The binder covered a surface of the target where a short helix and its flanking loops lie beside several strands, presenting aromatic and aliphatic side chains among charged ones. The target was an (S)-ureidoglycine aminohydrolase cupin domain-containing protein from Chaetothyriales, possibly a single domain of it, and the binder was an 89-residue minibinder.

Target sequence: MPVQHASKIAQYKVPNLPEAGPNVFFGDVLGNKRLTGSYFLLEGPDPSTPPKYPYDESGVLVKGELSIEDETGQKVHLTAGDVFFISEGSTVTFSTPKFALAYKTSNRAHSKL

Starting binder sequence: SKEGRRKILHLIDVMLRIAKKYKDKSKSTKYIYEFLQELREDIVENPELDNKHKEIVEALENFAKYLIKAANPTGEEVAEIKEAYRAAQ

Computed backbone of the complex, before any changes:
Amino acid sequence: MPVQHASKIAQYKVPNLPEAGPNVFFGDVLGNKRLTGSYFLLEGPDPSTPPKYPYDESGVLVKGELSIEDETGQKVHLTAGDVFFISEGSTVTFSTPKFALAYKTSNRAHSKL
Amino acid sequence: SKEGRRKILHLIDVMLRIAKKYKDKSKSTKYIYEFLQELREDIVENPELDNKHKEIVEALENFAKYLIKAANPTGEEVAEIKEAYRAAQ
Repeated sequence: MPVQHASKIAQYKVPNLPEAGPNVFFGDVLGNKRLTGSYFLLEGPDPSTPPKYPYDESGVLVKGELSIEDETGQKVHLTAGDVFFISEGSTVTFSTPKFALAYKTSNRAHSKL
Repeated sequence: SKEGRRKILHLIDVMLRIAKKYKDKSKSTKYIYEFLQELREDIVENPELDNKHKEIVEALENFAKYLIKAANPTGEEVAEIKEAYRAAQ
């Protein structure tokens, strides 16, 4: 379909990502072979450190607050509406005192295509 | 529908009351309490979501399972959640 959409209720149906831990939720919601949109939800206070990024990723924080620390020690703090970019090859740690919900777009194939 | 919306909000309110009771027992229960309030606010503030009844009920089933696991409420409290869930379906 030329245009894809998901209702905001999808924010509340993000599946657990078990390999990342019980407090990490992640799932693809729309996209194609080149670009995928997904929701990321982190339950605080335990942080999440994914593997080294195999793609570029842009995102926006939708709800809550999120801190991102990269391998250089730079740490940024985001609130709802703030945007971020994570380059391929980066190692980052996500953290939040309560919860963080972000929408992310990555240059990779949608898992269900 | 208006009746479906009322049943969904009732289920959320049952779960919020129970999550609030147990929120200091575990981090996950506190998170559920806070994040479920966001869902309630979205439903209240966005009337168009009345057309998404099935999707909301699916989300609430997942919240209910997580809450029961995280808070380990009494058998009566579990039955209360399940009864409200069945009514909202």

All structures, and all judgements of whether a mutation helped, harmed or left binding unchanged, came from computation rather than measurement.

In the starting model, binder helix 2 lay against target Tyr12, Leu41, Glu43 and Phe99, while helix 3 ran along target Ile9, Tyr12 and Lys13. Each variant was made from, and compared with, the best design up to that point, called the working design.

## Variant 1

E34Y, E38D and E58M together made the modelled interaction much weaker. Binder Glu34 had rested against target Lys98 and Phe99, Glu38 against target Tyr12, Lys63 and Phe99, and Glu58 had formed a salt bridge with target Lys13. The variant could not be placed reliably on the target. Losing the bridge and shortening residue 38 may both have contributed, but their effects were not separated.

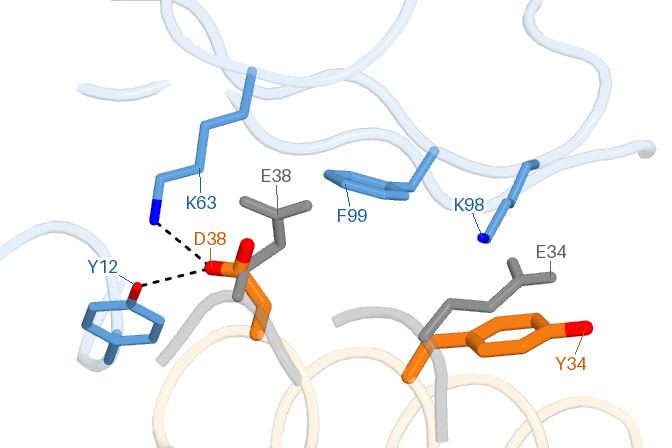
Binder mutations E38D and E34Y, with old side chains in gray, new ones in orange, and target Tyr12, Lys63, Lys98 and Phe99 in blue. Only one of the repeated predictions is pictured each time, with dashes for its possible hydrogen bonds; the text follows the consensus of the predictions, so the two can differ.

## Variant 2

With E38G and E58D, the modelled interface deteriorated sharply, leaving no dependable binding geometry. Glycine removed the binder side chain that had met target Tyr12, Lys63 and Phe99, and it also tends to destabilize helices. Aspartate preserved the charge at binder position 58, though perhaps without the reach to pair with target Lys13.

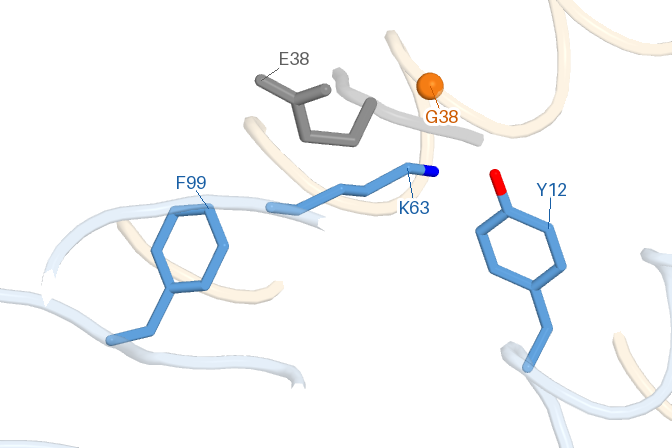
Binder mutation E38G beside target Tyr12, Lys63 and Phe99.

## Variant 3

Combining E34I, L39R and F63L greatly weakened the modelled interaction. Binder Leu39 and Phe63 had both contacted target Tyr12, from different helices, while binder Glu34 lay against target Lys98 and Phe99. No trustworthy complex emerged. A new charge and a smaller hydrophobic group may have spoiled the surroundings of the tyrosine.

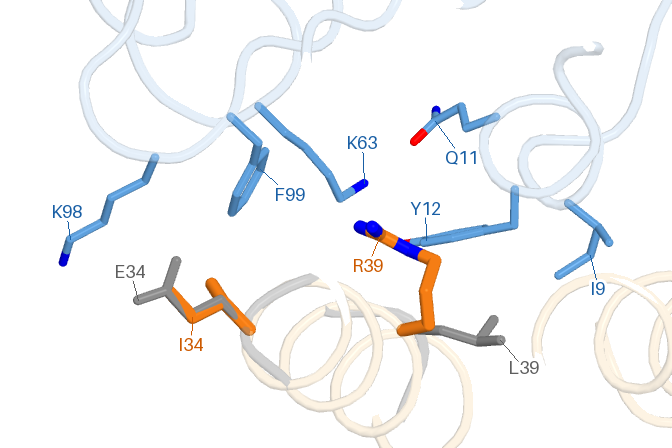
Binder mutations L39R and E34I, overlaid on the earlier pose, with target Ile9, Tyr12, Lys98 and Phe99.

## Variant 4

K27L and L39F gave a weaker modelled interaction. Binder Lys27 had touched target Pro45 and paired with target Asp46, whereas leucine made no lasting contact. Binder Phe39 still met target Tyr12, but without the backbone hydrogen bond of Leu39. Binder Ser28 and Tyr66 also lost their hydrogen bonds to target Glu43. These polar losses plausibly outweighed gains such as a salt bridge from binder Glu55 to target Lys13.

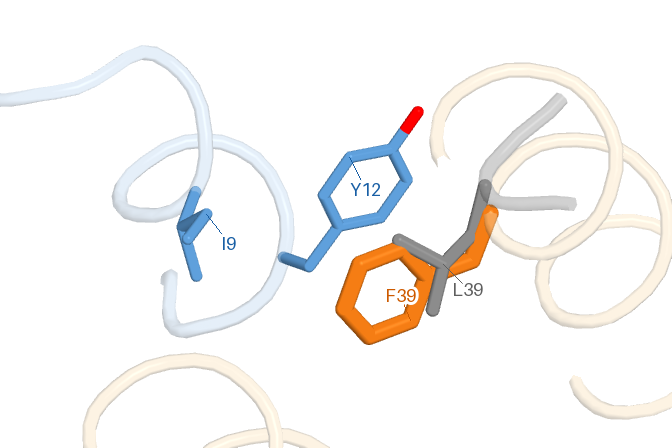
Binder mutation L39F with target Ile9 and Tyr12.

## Variant 5

N46R, L49F and E58Y caused a large deterioration of the modelled interface. Previously, binder Asn46 had hydrogen-bonded to target Lys8, Leu49 had lain against target Lys8 and Ile9, and Glu58 had paired with target Lys13. The new arrangement was too uncertain to interpret, although adding a positive charge and removing a negative one near these lysines was probably unfavorable.

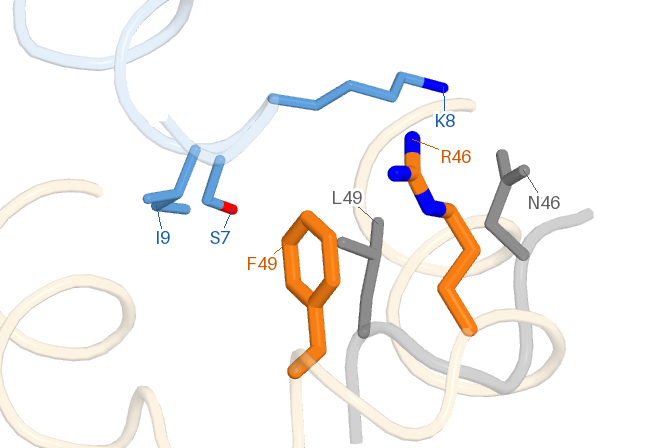
Binder mutations L49F and N46R near target Ser7, Lys8 and Ile9.

## Variant 6

After K27R and E55S, the modelled interaction got weaker. Binder Arg27 reproduced the lysine's contact with target Pro45 and its salt bridge to target Asp46. At binder position 55, serine exchanged packing against target Ile9 for a hydrogen bond to target Lys13. Reduced coverage of the isoleucine was a possible cause, though neither mutation was tested alone.

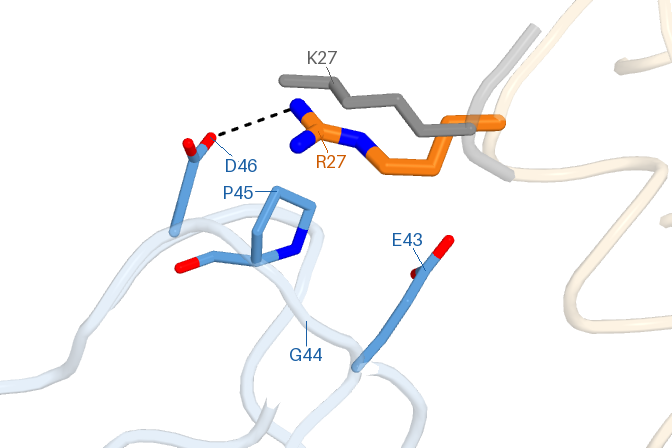
Binder mutation K27R alongside target Glu43, Gly44, Pro45 and Asp46.

## Variant 7

Y31F, E34R and E38R improved the modelled interface, and all were carried forward into the working design. Binder Arg34 gave up the glutamate's contacts with target Lys98 and Phe99 and formed a salt bridge with target Glu43. Binder Arg38 paired with the same carboxylate while keeping contact with target Tyr12 and Phe99. The ring at binder position 31 stayed against target Glu43 but moved from target Leu41 and Phe99 to Pro22 and Asn23.

Nearby, binder Phe35 traded target Tyr12 and Phe99 for Phe25 and Glu43. Binder Glu48 gained a salt bridge to target Lys8, and binder Ser28 lost its hydrogen bond to target Glu43. Replacing acids with bases around a target carboxylate was a likely source of the gain, but the result belonged to the mutations as a set.

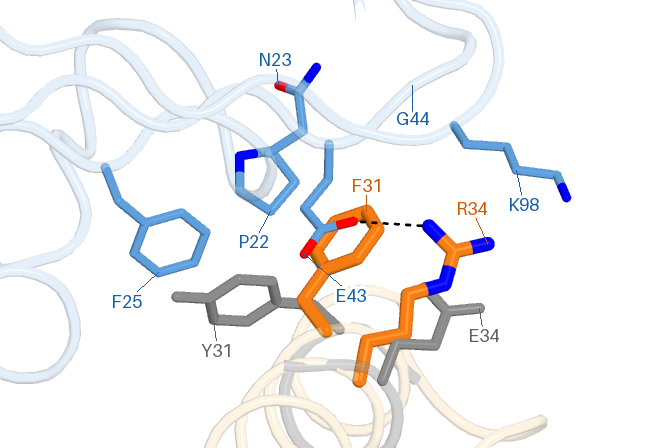
Binder mutations Y31F and E34R, with the old binder overlaid on the new pose, near target Pro22, Asn23, Phe25 and Glu43.

## Variant 8

Introducing L39I and L49K left the modelled interaction far weaker. Binder Ile39 still touched target Tyr12, but Lys49 did not maintain the leucine's contacts with target Lys8 and Ile9. The salt bridge from binder Glu48 to target Lys8 also disappeared, as did the bond from the backbone of binder Arg38 to target Tyr12. Despite some new contacts elsewhere, lysine was probably a poor partner for a patch that was both hydrophobic and positive.

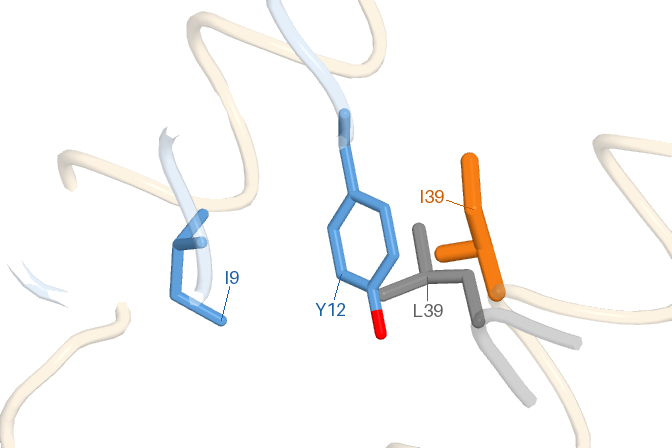
Binder mutation L39I next to target Ile9 and Tyr12.

## Variant 9

The pair E55R and F63W weakened the modelled interaction. Binder Arg55 lay against target Ser7 and Ile9 but lacked the glutamate's hydrogen bond to that serine. Binder Trp63 bonded to the backbone of target Tyr12 and leaned on target Phe25, where Phe63 had packed against the tyrosine. Binder Phe35 meanwhile left target Phe25, Leu41 and Glu43 for Tyr12, suggesting that the larger indole had displaced it.

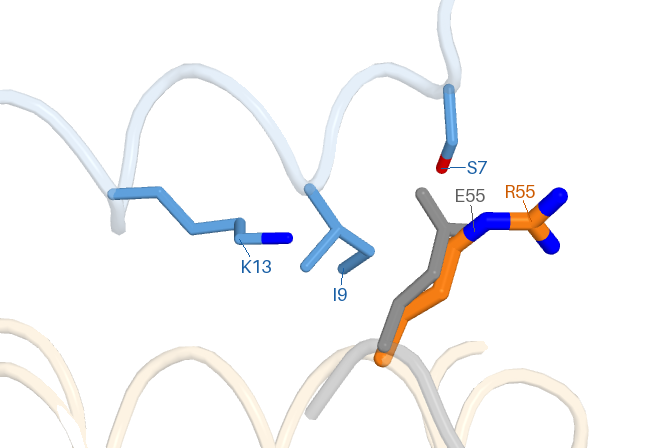
Binder mutation E55R with target Ser7, Ile9 and Lys13.

## Variant 10

Under D42P, E55D and E58Q, the modelled interface deteriorated severely, and the binder's position became uncertain. Binder Asp42 had hydrogen-bonded to target Tyr12 and paired with target Lys63; proline could do neither and probably distorted helix 2. The other mutations shortened binder Glu55, which had reached target Ser7 and Ile9, and neutralized binder Glu58, the partner of target Lys13.

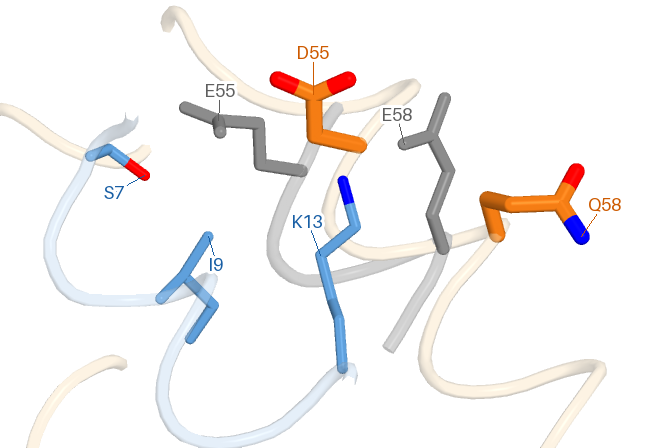
Binder mutations E55D and E58Q beside target Ser7, Ile9 and Lys13.

## Variant 11

R38K, E55R and A59K produced a much weaker modelled interaction, with no credible docked arrangement. Binder Arg38 had engaged target Tyr12, Glu43 and Phe99, which lysine might do less well without the flat guanidinium group. Binder Glu55 had met target Ser7 and Ile9, and the small Ala59 had sat against target Lys13. Long positive side chains at these positions could have brought both crowding and repulsion.

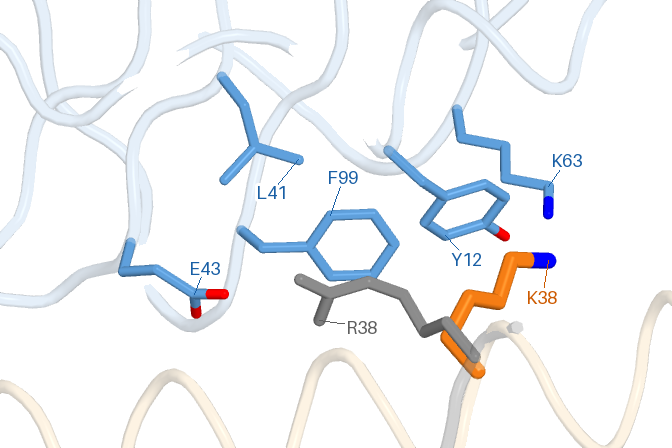
Binder mutation R38K, superimposed on the earlier pose, with target Tyr12, Leu41, Glu43, Lys63 and Phe99.

## Variant 12

When I56T, A59S and F63T were combined, the modelled interface deteriorated greatly. The original binder residues had formed a nonpolar face on helix 3, meeting target Ile9, Lys13 and Tyr12, respectively. Their replacements' contacts could not be established, but small hydroxyl-bearing side chains would be expected to cover this surface poorly and to be costly to bury.

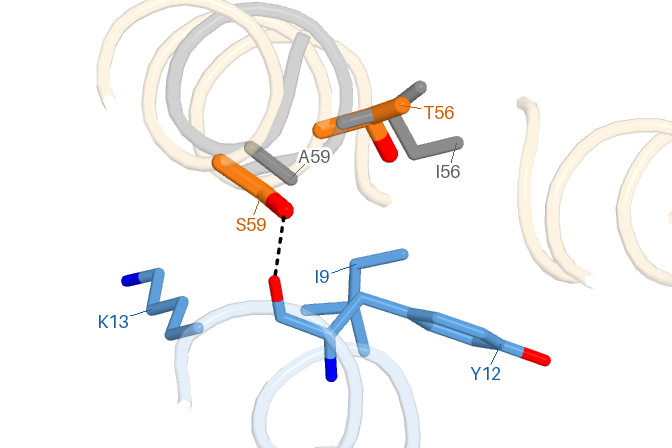
Binder mutations A59S and I56T near target Ile9, Tyr12 and Lys13.

## Variant 13

F35R and I56L made the modelled interaction much stronger, and both entered the working design. Binder Phe35 had lain against target Phe25, Leu41 and Glu43. Arginine retained the Phe25 and Leu41 contacts and added hydrogen bonds to the target backbone at Gln11, Tyr12 and Val14. It appeared well suited to this site, since its aliphatic stem can pack while its tip donates to backbone carbonyls.

Binder Leu56 contacted target Ile9, as isoleucine had. Binder Lys52 shifted from target Ser7 to Ile9, and binder Glu55 gained a salt bridge to target Lys13. The new backbone bonds offered the most evident explanation, although a contribution from I56L could not be excluded.

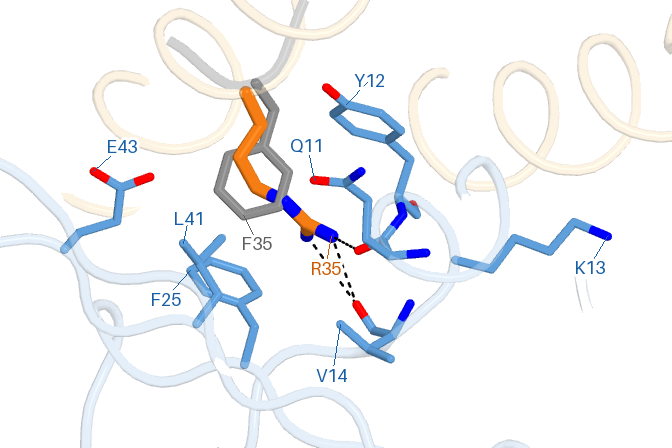
Binder mutation F35R among target Gln11, Tyr12, Val14, Phe25 and Leu41.

## Variant 14

L11F and A64M left the modelled interaction essentially unchanged and were not retained. Neither binder position, in helices 1 and 3 respectively, made persistent contact with the target before or after mutation, which probably explained why larger side chains were tolerated.

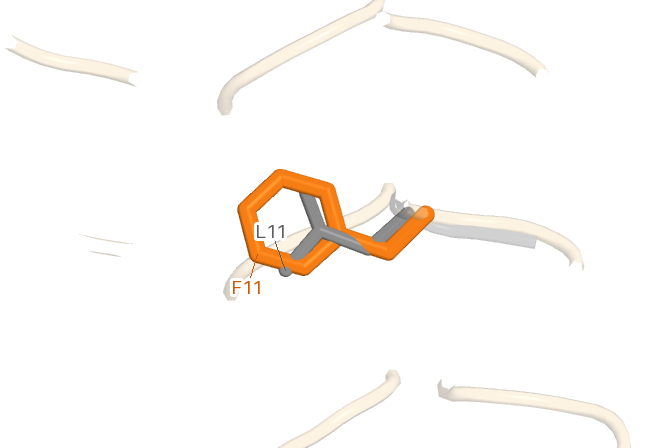
Binder mutation L11F, with no target residue near enough to be drawn.

## Variant 15

With M15L and I43V, the modelled interface neither improved nor deteriorated appreciably, so the working design stood. Old and new residues alike lacked sustained target contacts. The salt bridge between binder Glu55 and target Lys13 was lost, suggesting that it contributed little.

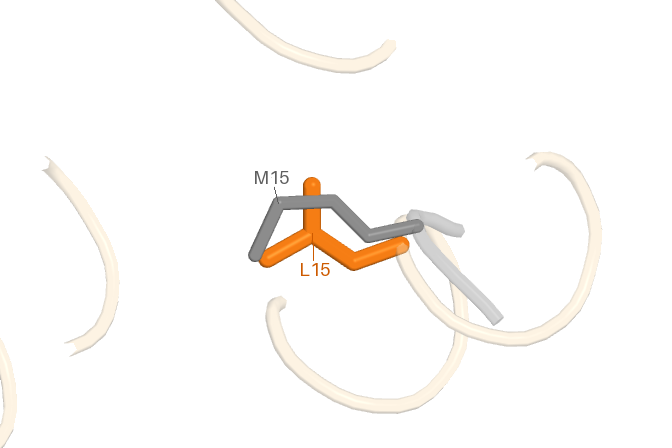
Binder mutation M15L, too far from the target for any of its residues to appear.

## Variant 16

L56F and A59G weakened the modelled interaction substantially. Binder Phe56 still met target Ile9, but Gly59 only grazed target Lys13, against which alanine had packed, and binder Glu55 lost its hydrogen bond to target Ser7. These modest changes did not fully explain so large an effect; a bulky ring and a glycine-loosened helix may have added to it.

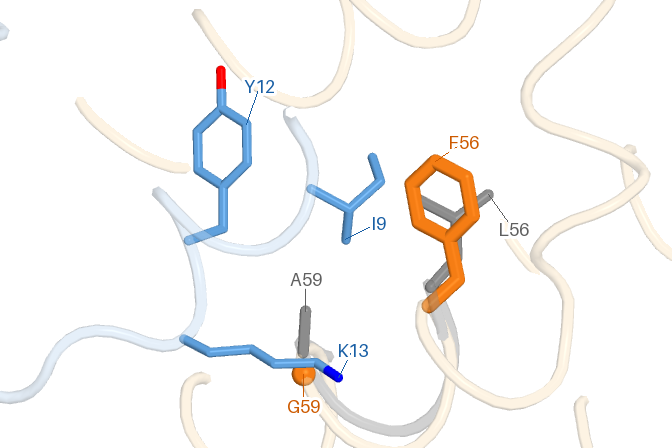
Binder mutations A59G and L56F with target Ile9, Tyr12 and Lys13.

## Variant 17

F31Y together with R35W led to a steep deterioration of the modelled interface. Binder Tyr31 kept the phenylalanine's contacts with target Pro22, Asn23, Phe25 and Glu43. Binder Trp35 lay against target Tyr12, Val14, Phe25 and Leu41 but made none of the arginine's hydrogen bonds to the target backbone. The likeliest reading was that extra packing could not replace those bonds, though the added hydroxyl at binder position 31 may also have carried a cost.

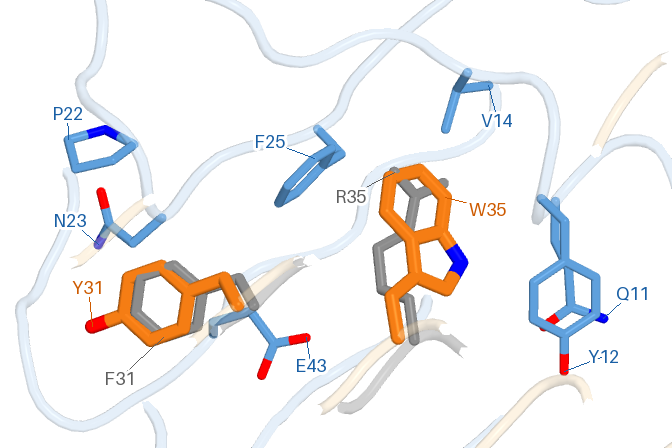
Binder mutations R35W and F31Y near target Gln11, Tyr12, Val14, Pro22, Phe25 and Glu43.

## Variant 18

L11F, M15L and K52L kept the modelled interaction at about the same strength and were not adopted. Binder positions 11 and 15 remained without stable target contacts, while Leu52 touched target Ser7 as well as the Ile9 that lysine had met. Binder Arg35 lost its bond to target Gln11, and target Tyr12 lost both its bond to the backbone of binder Arg38 and its packing with binder Asp42. These contacts were either dispensable or offset by the new packing.

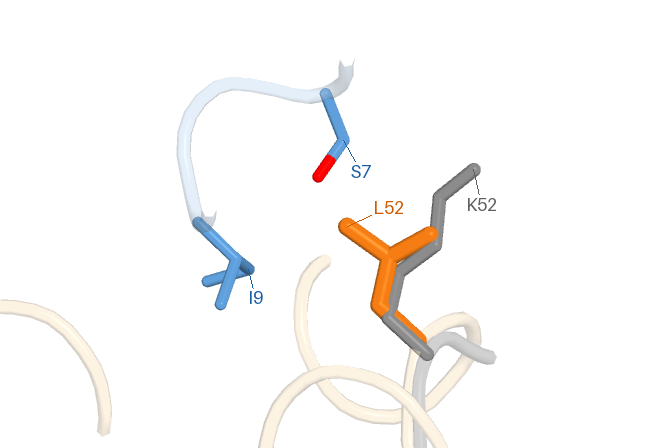
Binder mutation K52L beside target Ser7 and Ile9.

## The resulting design

The best design was variant 13, which carried Y31F, E34R, F35R, E38R and I56L. Its modelled interaction was far stronger than that of the starting binder, and its interface was predicted with confidence.

Final binder sequence: SKEGRRKILHLIDVMLRIAKKYKDKSKSTKFIYRRLQRLREDIVENPELDNKHKELVEALENFAKYLIKAANPTGEEVAEIKEAYRAAQ

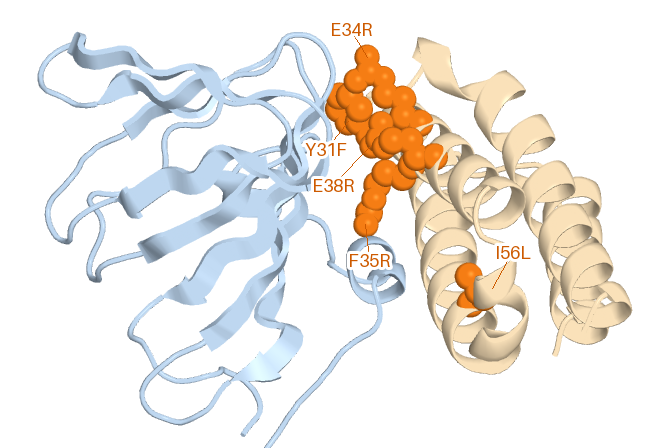
The whole final complex, with the target in pale blue, the binder in pale orange and side chains that differ from the start as orange spheres.

On binder helix 2, the predictions favored arginine at position 35, packing against target Phe25 and Leu41 while bonding to the backbone around target Tyr12. They also favored arginines at binder positions 34 and 38 facing target Glu43, accompanied by Phe31 against target Pro22, Asn23 and Phe25. Target Tyr12 was held by the binder's hydrophobic Leu39 and Phe63 and its hydrogen-bonding Asp42. On helix 3, leucines at positions 49 and 56 covered target Ile9, and a small Ala59 fitted against target Lys13. Complementary charges completed the site, with binder Lys27 opposite target Asp46, and binder Asp42, Glu48 and Glu58 opposite target Lys63, Lys8 and Lys13.

Because mutations were always made in combination, the preferences at single positions remained inferences. The predictions disfavored variants that put an aromatic ring in place of binder Arg35, glycine or proline within the contacting helices, or charged or small polar residues at the nonpolar positions facing target Ile9 and Tyr12. They favored keeping that nonpolar face intact, with added positive charge directed toward target Glu43 and the backbone carbonyls and away from the target's lysines.